The target is the GSKIP domain-containing protein from Giardia intestinalis.

Target sequence: MLMVAEELEYIRSRSAAGDFELIDVLDHNSTEATFTLRLHGVLFTVHLSEAGFKVLSPPEHATQIGYPTIEGLLMSQSQQFTDDFFAQVCSKLESGSKTS

Starting nanobody, numbered sequentially along the chain: EVQLVESGGGVVQPGRSLRLSCAASGFTISDEYMHWVRQAPGKGLEWIGNINPYGGKNYNPSLKSLVTISRDDSTNTLYLQMNSLRAEDTAIYYCARLDLIPGSDTYWGKGTLVTVSS

Predicted starting complex, target first:
């Protein structure tokens, strides 16, 4: 089952990494949400539902399919985000603890 | 104590498939963002993909058709299925617990070596 409120809380916390900025949550209920974020100066309106994350605007970025994660959606829209995501994961691993 | 133990590596012929396992203890894998990464000889780390607590999966676009991530919550185990293996897939494969929320903890295992050789 999709947990919209938990996804929005994740996105809010995740945006503190600074590679995108959550601007506003326009509407939400138990099954869907619409929110805005800024990625590299471009404002995106994103819809989350059982079909996943979709870009609604700007129209040139609108998606026909839903992505199961916010990171997947953003990677589909921006090579710079993709490169930054890979770098952040690798950096975090290099500073993290290997288990025995 | 958090532990991640990868297994299933070894020498395998090109074109074959291989499933790697990551046994987790000290936490519940279905509560966390879990990742597979690899490091080929002389190369940097390469992100393969992840699975989030809600079952959403995300893959490196260059590998998406070749790999599948899954988990078994009853055994607290993460899996990586790799198909149509090539020499360039030779690497140490690691599982990791991490997310990109600032201040969150990060853990990864010692890895399992996969060598693709004829």
């Amino acid at each position: 089952m999709l947990m919209v409120a938990e996804e929005l809380e994740y996105i809010r916390s995740r945006s503190a990494a600074g590679d995108f900025e959550l601007i506003d949550v326009l509407d939400h209920n138990s099954t869907e949400a619409t929110f805005t974020l800024r990625l590299h100066g471009v404002l995106f309106t994103v819809h989350l539902s059982e079909a996943g994350f979709k870009v609604l605007s700007p129209p040139e970025h609108a998606t026909q399919i839903g992505y199961p994660t916010i990171e997947g959606l953003l990677m589909s829209q921006s090579q710079q985000f993709t490169d930054d995501f890979f770098a952040q994961v690798c950096s975090k691993l290099e500073s993290g603890s290997k288990t025995s | 104590e958090v532990q991640l133990v990868e297994s299933g590596g070894g020498v395998v012929q090109p074109g074959r498939s291989l499933r790697l396992s990551c046994a987790a203890s000290g936490f519940t894998i279905s509560d966390e963002y879990m990742h597979w990464v690899r490091q080929a000889p002389g190369k940097g780390l390469e992100w393969i993909g992840n699975i989030n607590p809600y079952g959403g999966k995300n893959y490196n676009p260059s590998l998406k058709s070749l790999v599948t991530i899954s988990r078994d919550d009853s055994t607290n185990t993460l899996y990586l299925q790799m198909n149509s293996l090539r020499a360039e897939d030779t690497a140490i494969y690691y599982c990791a617990r991490l997310d990109l929320i600032p201040g969150s903890d990060t853990y990864w295992g010692k890895g399992t070596l996969v060598t693709v050789s004829s």

All structures and binding outcomes here are computed predictions, untested by experiment.

## Variant 1: N52->L

According to the prediction, the N52->L variant binds worse than the starting design, our first incumbent. In the binder's CDR2 loop, N52 only grazes target E7 and T69. Leucine settles against T69, but binder Y54 loses target E6 and binder P102 loses target A16, which may outweigh the gain.

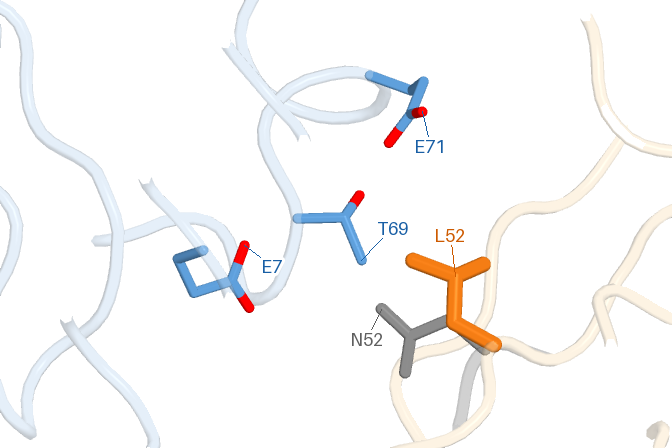
N52->L near target E7, T69 and E71, with the old side chain gray, the new one orange and target residues blue. The close-ups each come from a single predicted structure, whose polar contacts are dashed; the text goes by what most predictions agree on, which may be fewer bonds.

## Variant 2: Y33->W/N52->D/K57->I/T106->V

Consider Y33->W/N52->D/K57->I/T106->V, which greatly worsens predicted binding. Binder W33 still meets target Y10, while D52 and I57 remain peripheral. In CDR3, V106 keeps threonine's packing but loses the backbone hydrogen bond to target S97, and binder I101 leaves target Y10 and S13. No single replacement can be blamed.

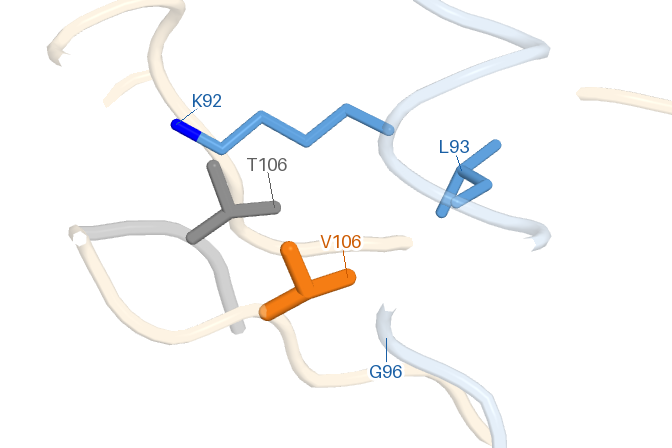
T106->V beside target K92, L93 and G96.

## Variant 3: L98->D/D99->I/I101->F/P102->E

L98->D/D99->I/I101->F/P102->E is predicted to be highly detrimental to binding. In the incumbent's CDR3, L98 rests on target V89 and L93, and P102 on target A16 and A17. Carboxylates probably suit these nonpolar patches poorly, though there is no reliable model of the new complex to check.

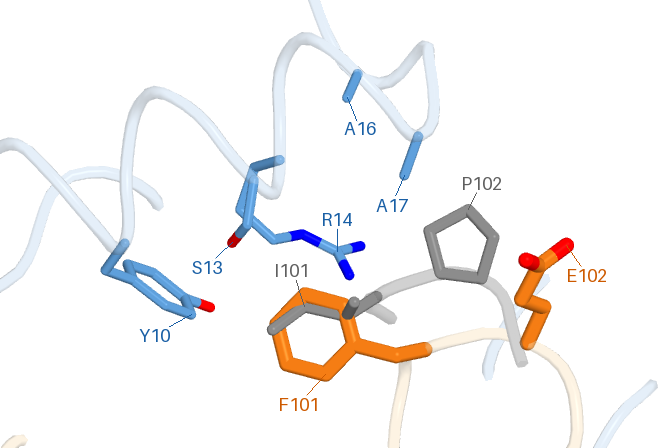
I101->F/P102->E with target Y10, S13, R14, A16 and A17.

## Variant 4: L100->Y/Y107->H

The L100->Y/Y107->H variant is expected to bind far worse than the incumbent, and cannot be placed confidently on the target. Binder L100 normally nestles among target R14, F85, Q88 and V89, while binder Y107 lies against target T99. Tyrosine may be too bulky for leucine's site, but the histidine could also contribute.

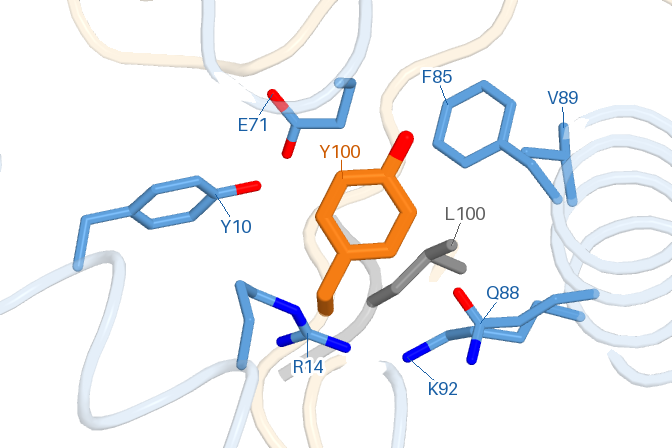
L100->Y among target Y10, R14, E71, F85, Q88, V89 and K92.

## Variant 5: T106->L

Take T106->L, which worsens modelled binding. Like threonine, leucine contacts target K92, L93 and G96, but its backbone no longer bonds to target S97. The binder's framework also loses hydrogen bonds, from W108 to target L93 and S97 and from L4 to target T99. The larger side chain seems to disturb the pairing with the target's tail.

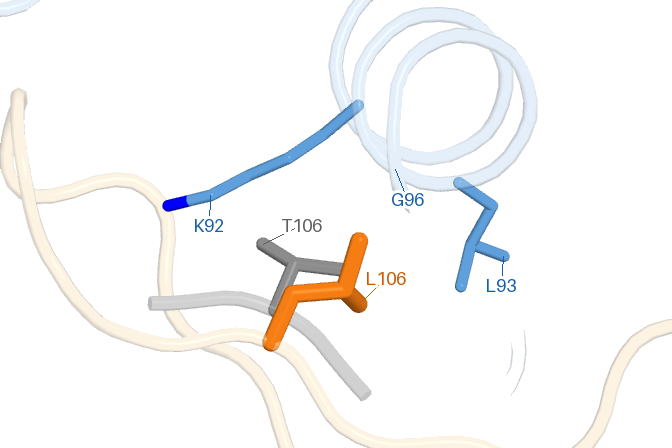
T106->L against target K92, L93 and G96.

## Variant 6: I101->G

Relative to the incumbent, I101->G is computed to be very damaging to binding. Binder I101 lies across target Y10, S13 and R14, with its backbone hydrogen-bonded to target K92. The variant yields no dependable bound structure, plausibly because glycine removes that packing and loosens CDR3.

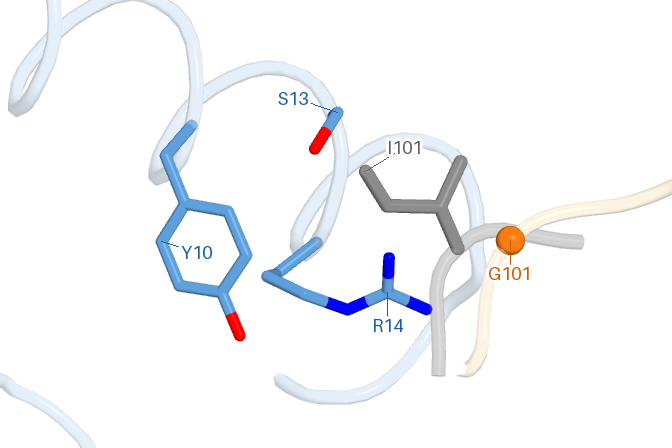
I101->G beside target Y10, S13 and R14.

## Variant 7: Y33->D

According to the prediction, the Y33->D variant binds better than the incumbent, and takes its place. In CDR1, Y33 leans on target Y10, whereas aspartate makes no lasting contact with the target. The contacts do not explain the gain, but they suggest that this aromatic pairing is dispensable.

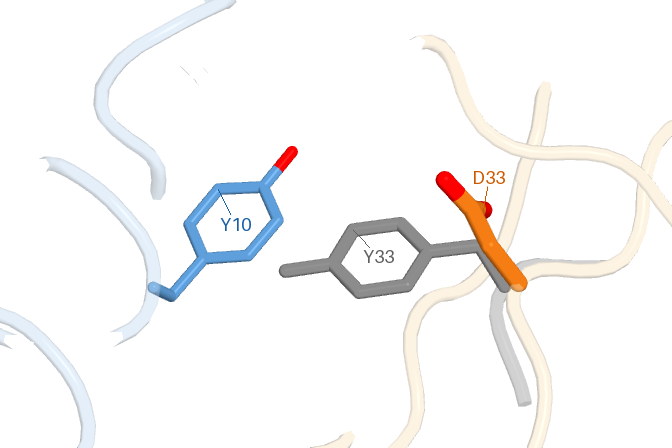
Y33->D near target Y10.

## Variant 8: Y54->G/Y107->L

Consider Y54->G/Y107->L, which weakens predicted binding. In the incumbent, Y54 touches target E6, and Y107 touches target S97 and T99. Neither new residue holds a steady contact, and binder T106 loses its backbone bond to target S97. Removing either ring could account for the decline.

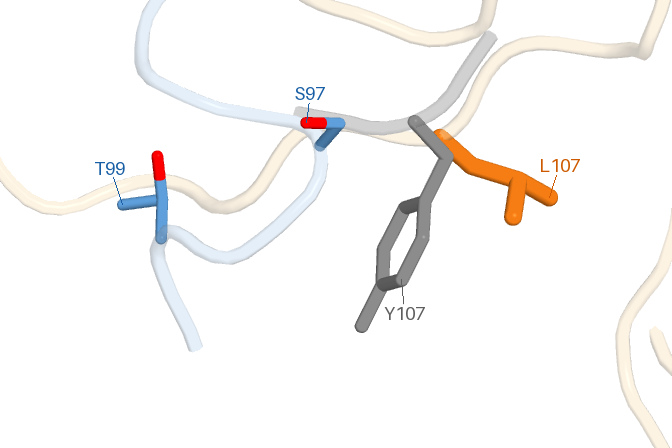
Y107->L beside target S97 and T99.

## Variant 9: D99->E/G103->D

D99->E/G103->D is expected to be detrimental to binding. The backbone hydrogen bond from binder position 99 to target K92 fades to a glancing contact, and binder P102 loses target A17. Despite its complementary charge, binder D103 only brushes the lysine, as glycine does.

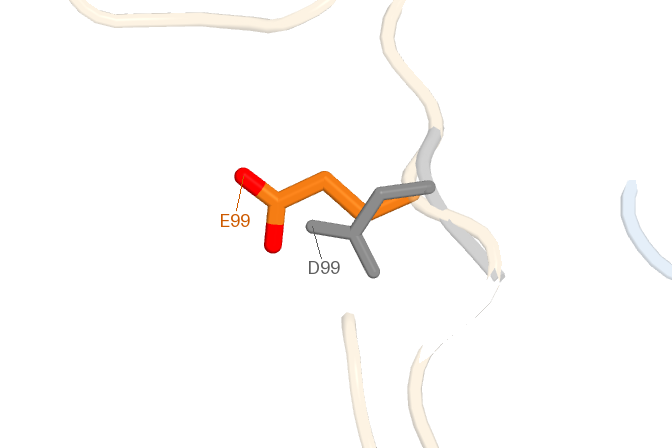
D99->E, with no target residue close enough to be drawn.

## Variant 10: N52->E/I101->L

In the prediction, the N52->E/I101->L variant binds far worse than the incumbent. Binder L101 preserves isoleucine's contacts and adds target R14. Binder E52 presses on target T69 but brings its negative charge close to target E7 and E71. Repulsion is a plausible cause, although the two replacements are not tested separately.

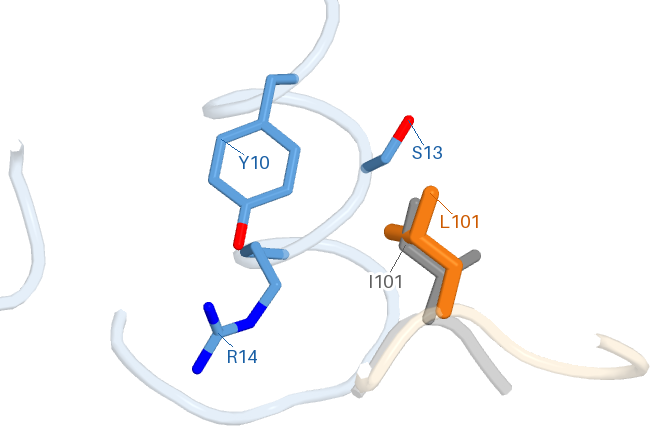
I101->L against target Y10, S13 and R14.

## Variant 11: Y54->R/N58->Y/L100->W/I101->Q

Take Y54->R/N58->Y/L100->W/I101->Q, which sharply worsens computed binding and leaves the bound arrangement uncertain. The incumbent's N58 hydrogen-bonds to target T69 and the backbone of target G72, while its L100 and I101 supply hydrophobic packing. Large rings at 58 and 100 and a polar group at 101 could each disrupt that fit.

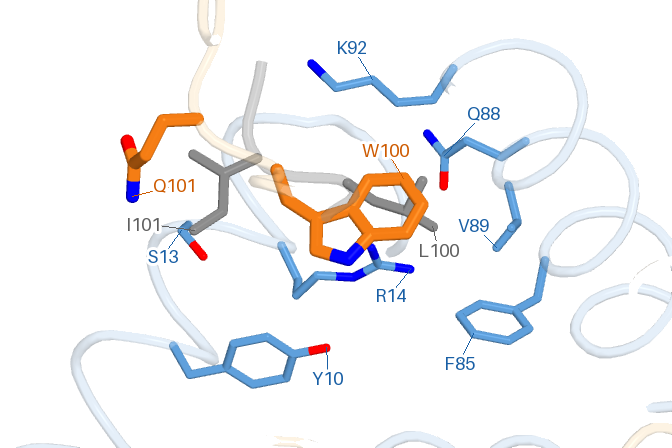
L100->W/I101->Q among target Y10, S13, R14, F85, Q88, V89 and K92.

## Variant 12: E32->D/N52->L/Y54->R/D99->E

E32->D/N52->L/Y54->R/D99->E is predicted to be beneficial for binding, and becomes the incumbent. Where binder Y54 touches target E6, R54 lies against target E7 and Y10 and forms a salt bridge with E7. Binder L52 meets target Y10 and T69. Binder position 32 stays off the interface, and E99 keeps the backbone bond to target K92.

Charge pairing is an attractive explanation, but the arginine is not isolated. Context evidently matters, since N52->L alone is unfavorable in the starting design.

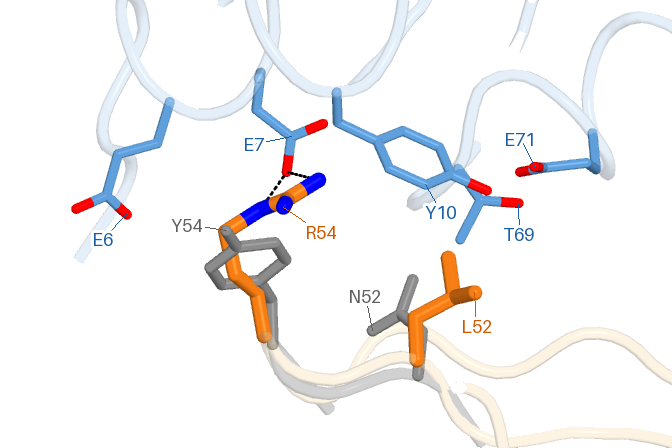
Y54->R/N52->L near target E6, E7, Y10, T69 and E71.

## Variant 13: D33->E/L52->H

According to the prediction, the D33->E/L52->H variant binds better than the incumbent, so both replacements carry forward. Binder position 33 still skims target Y10, and H52 retains the packing against target Y10 and T69. Target Y10 gains binder I101 and loses binder R54. Histidine may suit these polar surroundings better than leucine, but the contacts offer no clear cause.

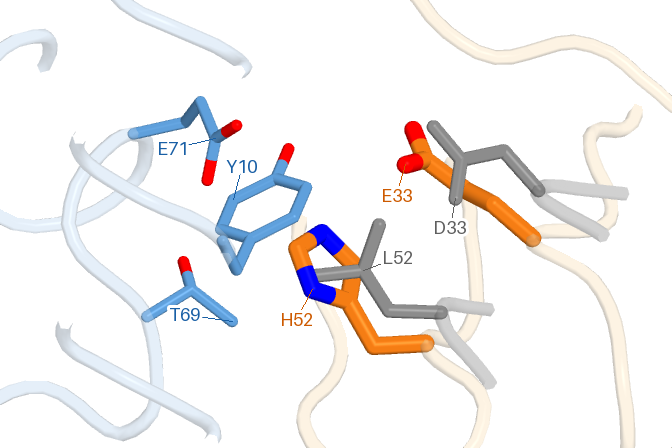
L52->H/D33->E near target Y10, T69 and E71.

## Variant 14: H35->E

Consider H35->E, which reduces predicted binding. In CDR1, H35 lightly touches target F85 and V89, while glutamate has no steady target contact. Binder I101 also loses its backbone bond to target K92. A negative charge may be unwelcome beside this hydrophobic patch.

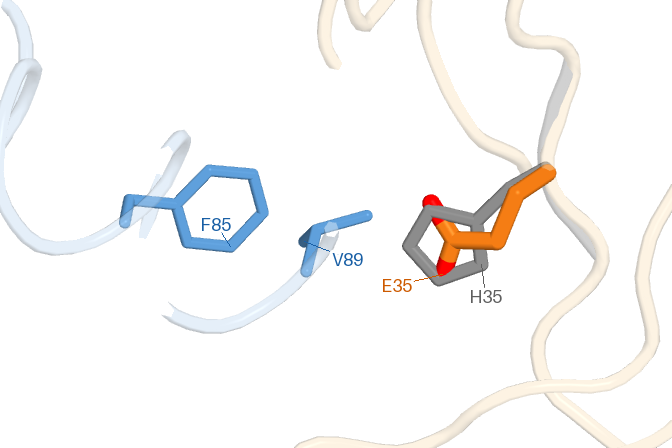
H35->E near target F85 and V89.

## Variant 15: G56->P

G56->P is expected to be roughly neutral for binding, and the incumbent stays. In CDR2, G56 just reaches target P68 and T69. Proline sits more closely against P68, but binder R54 loses its packing against target E7, so the effects may cancel.

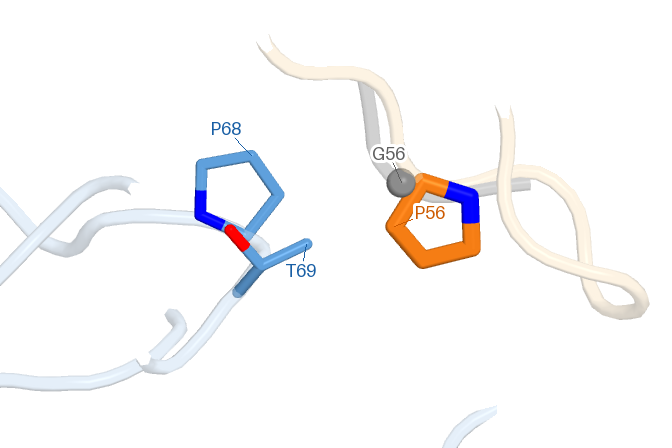
G56->P beside target P68 and T69.

## Variant 16: H52->R/E99->Y/L100->H/T106->Y

As modelled, the H52->R/E99->Y/L100->H/T106->Y variant binds far worse than the incumbent. Binder R52 gains salt bridges with target E7 and E71, and Y99 keeps the backbone bond to target K92. However, binder H100 abandons target F85, Q88 and V89 for Y10 and S13, which binder I101 loses. Binder Y106 also gives up target L93 and the bond to S97. The salt bridges apparently cannot offset a rearranged CDR3.

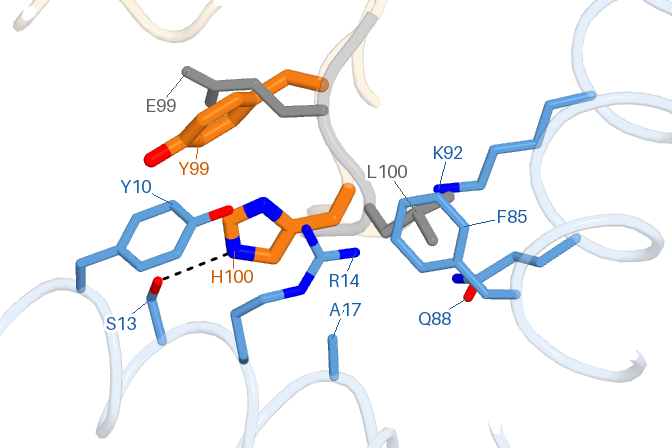
L100->H/E99->Y among target Y10, S13, R14, A17, F85, Q88 and K92.

## Variant 17: S104->N/Y107->F

Relative to the incumbent, S104->N/Y107->F is predicted to be strongly detrimental to binding. Binder F107 retains tyrosine's contacts, but N104 loses serine's hydrogen bonds to target K92. Binder I101 also loses its bond to that lysine, and P102 leaves target A16 and A17. This suggests, without proving, that the small serine helps position CDR3.

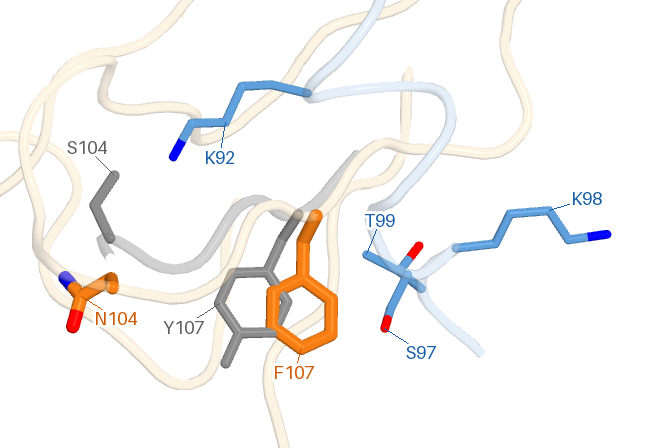
Y107->F/S104->N with target K92, S97, K98 and T99.

## Variant 18: R54->W/L100->D/T106->I/Y107->Q

Take R54->W/L100->D/T106->I/Y107->Q, which greatly weakens computed binding. Binder W54 forfeits arginine's salt bridges with target E6 and E7, and D100 loses leucine's hold on target F85, Q88 and V89. Binder I106 preserves threonine's contacts, while Q107 only grazes the target's tail. Lost charge pairing and lost packing probably both matter.

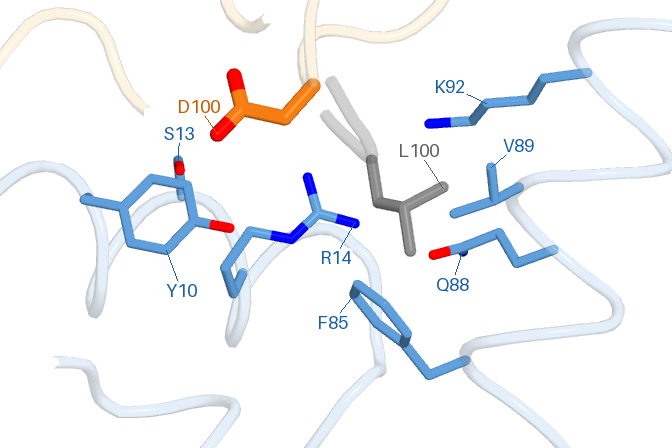
L100->D among target Y10, S13, R14, F85, Q88, V89 and K92.

## What this target wants

The best design is variant 13, which carries E32->D/Y33->E/N52->H/Y54->R/D99->E and is predicted to bind far better than the start.

Final sequence: EVQLVESGGGVVQPGRSLRLSCAASGFTISDDEMHWVRQAPGKGLEWIGNIHPRGGKNYNPSLKSLVTISRDDSTNTLYLQMNSLRAEDTAIYYCARLELIPGSDTYWGKGTLVTVSS

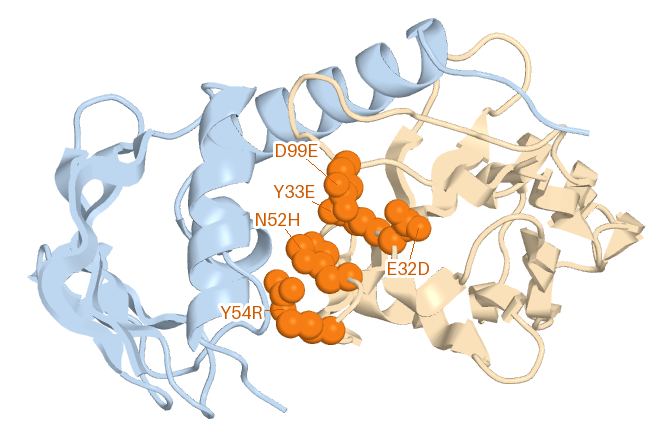
The final complex, with the target pale blue, the binder pale orange and side chains that differ from the start as orange spheres.

The predictions favor keeping CDR3's nonpolar side chains: L98 against target V89 and L93, L100 among target R14, F85, Q88 and V89, I101 against target Y10 and S13, and P102 against target A16 and A17. The binder's framework extends this surface through V37, L45, W47 and W108, none of which is varied here.

They also favor preserving the hydrogen bonds from binder S104 to target K92, from binder T106 and W108 to the target's tail, and from binder N58 to target T69 and G72. Near target E6, E7 and E71, the preferred CDR2 has histidine at 52 and a positive arginine at 54. At binder position 33, an acidic residue is favored over tyrosine.

The predictions argue against glycine at binder position 101, leucine at 106 and glutamate at 35. Acids at 52 and aromatic or polar residues at 100 also look best avoided, though that evidence comes only from combined replacements.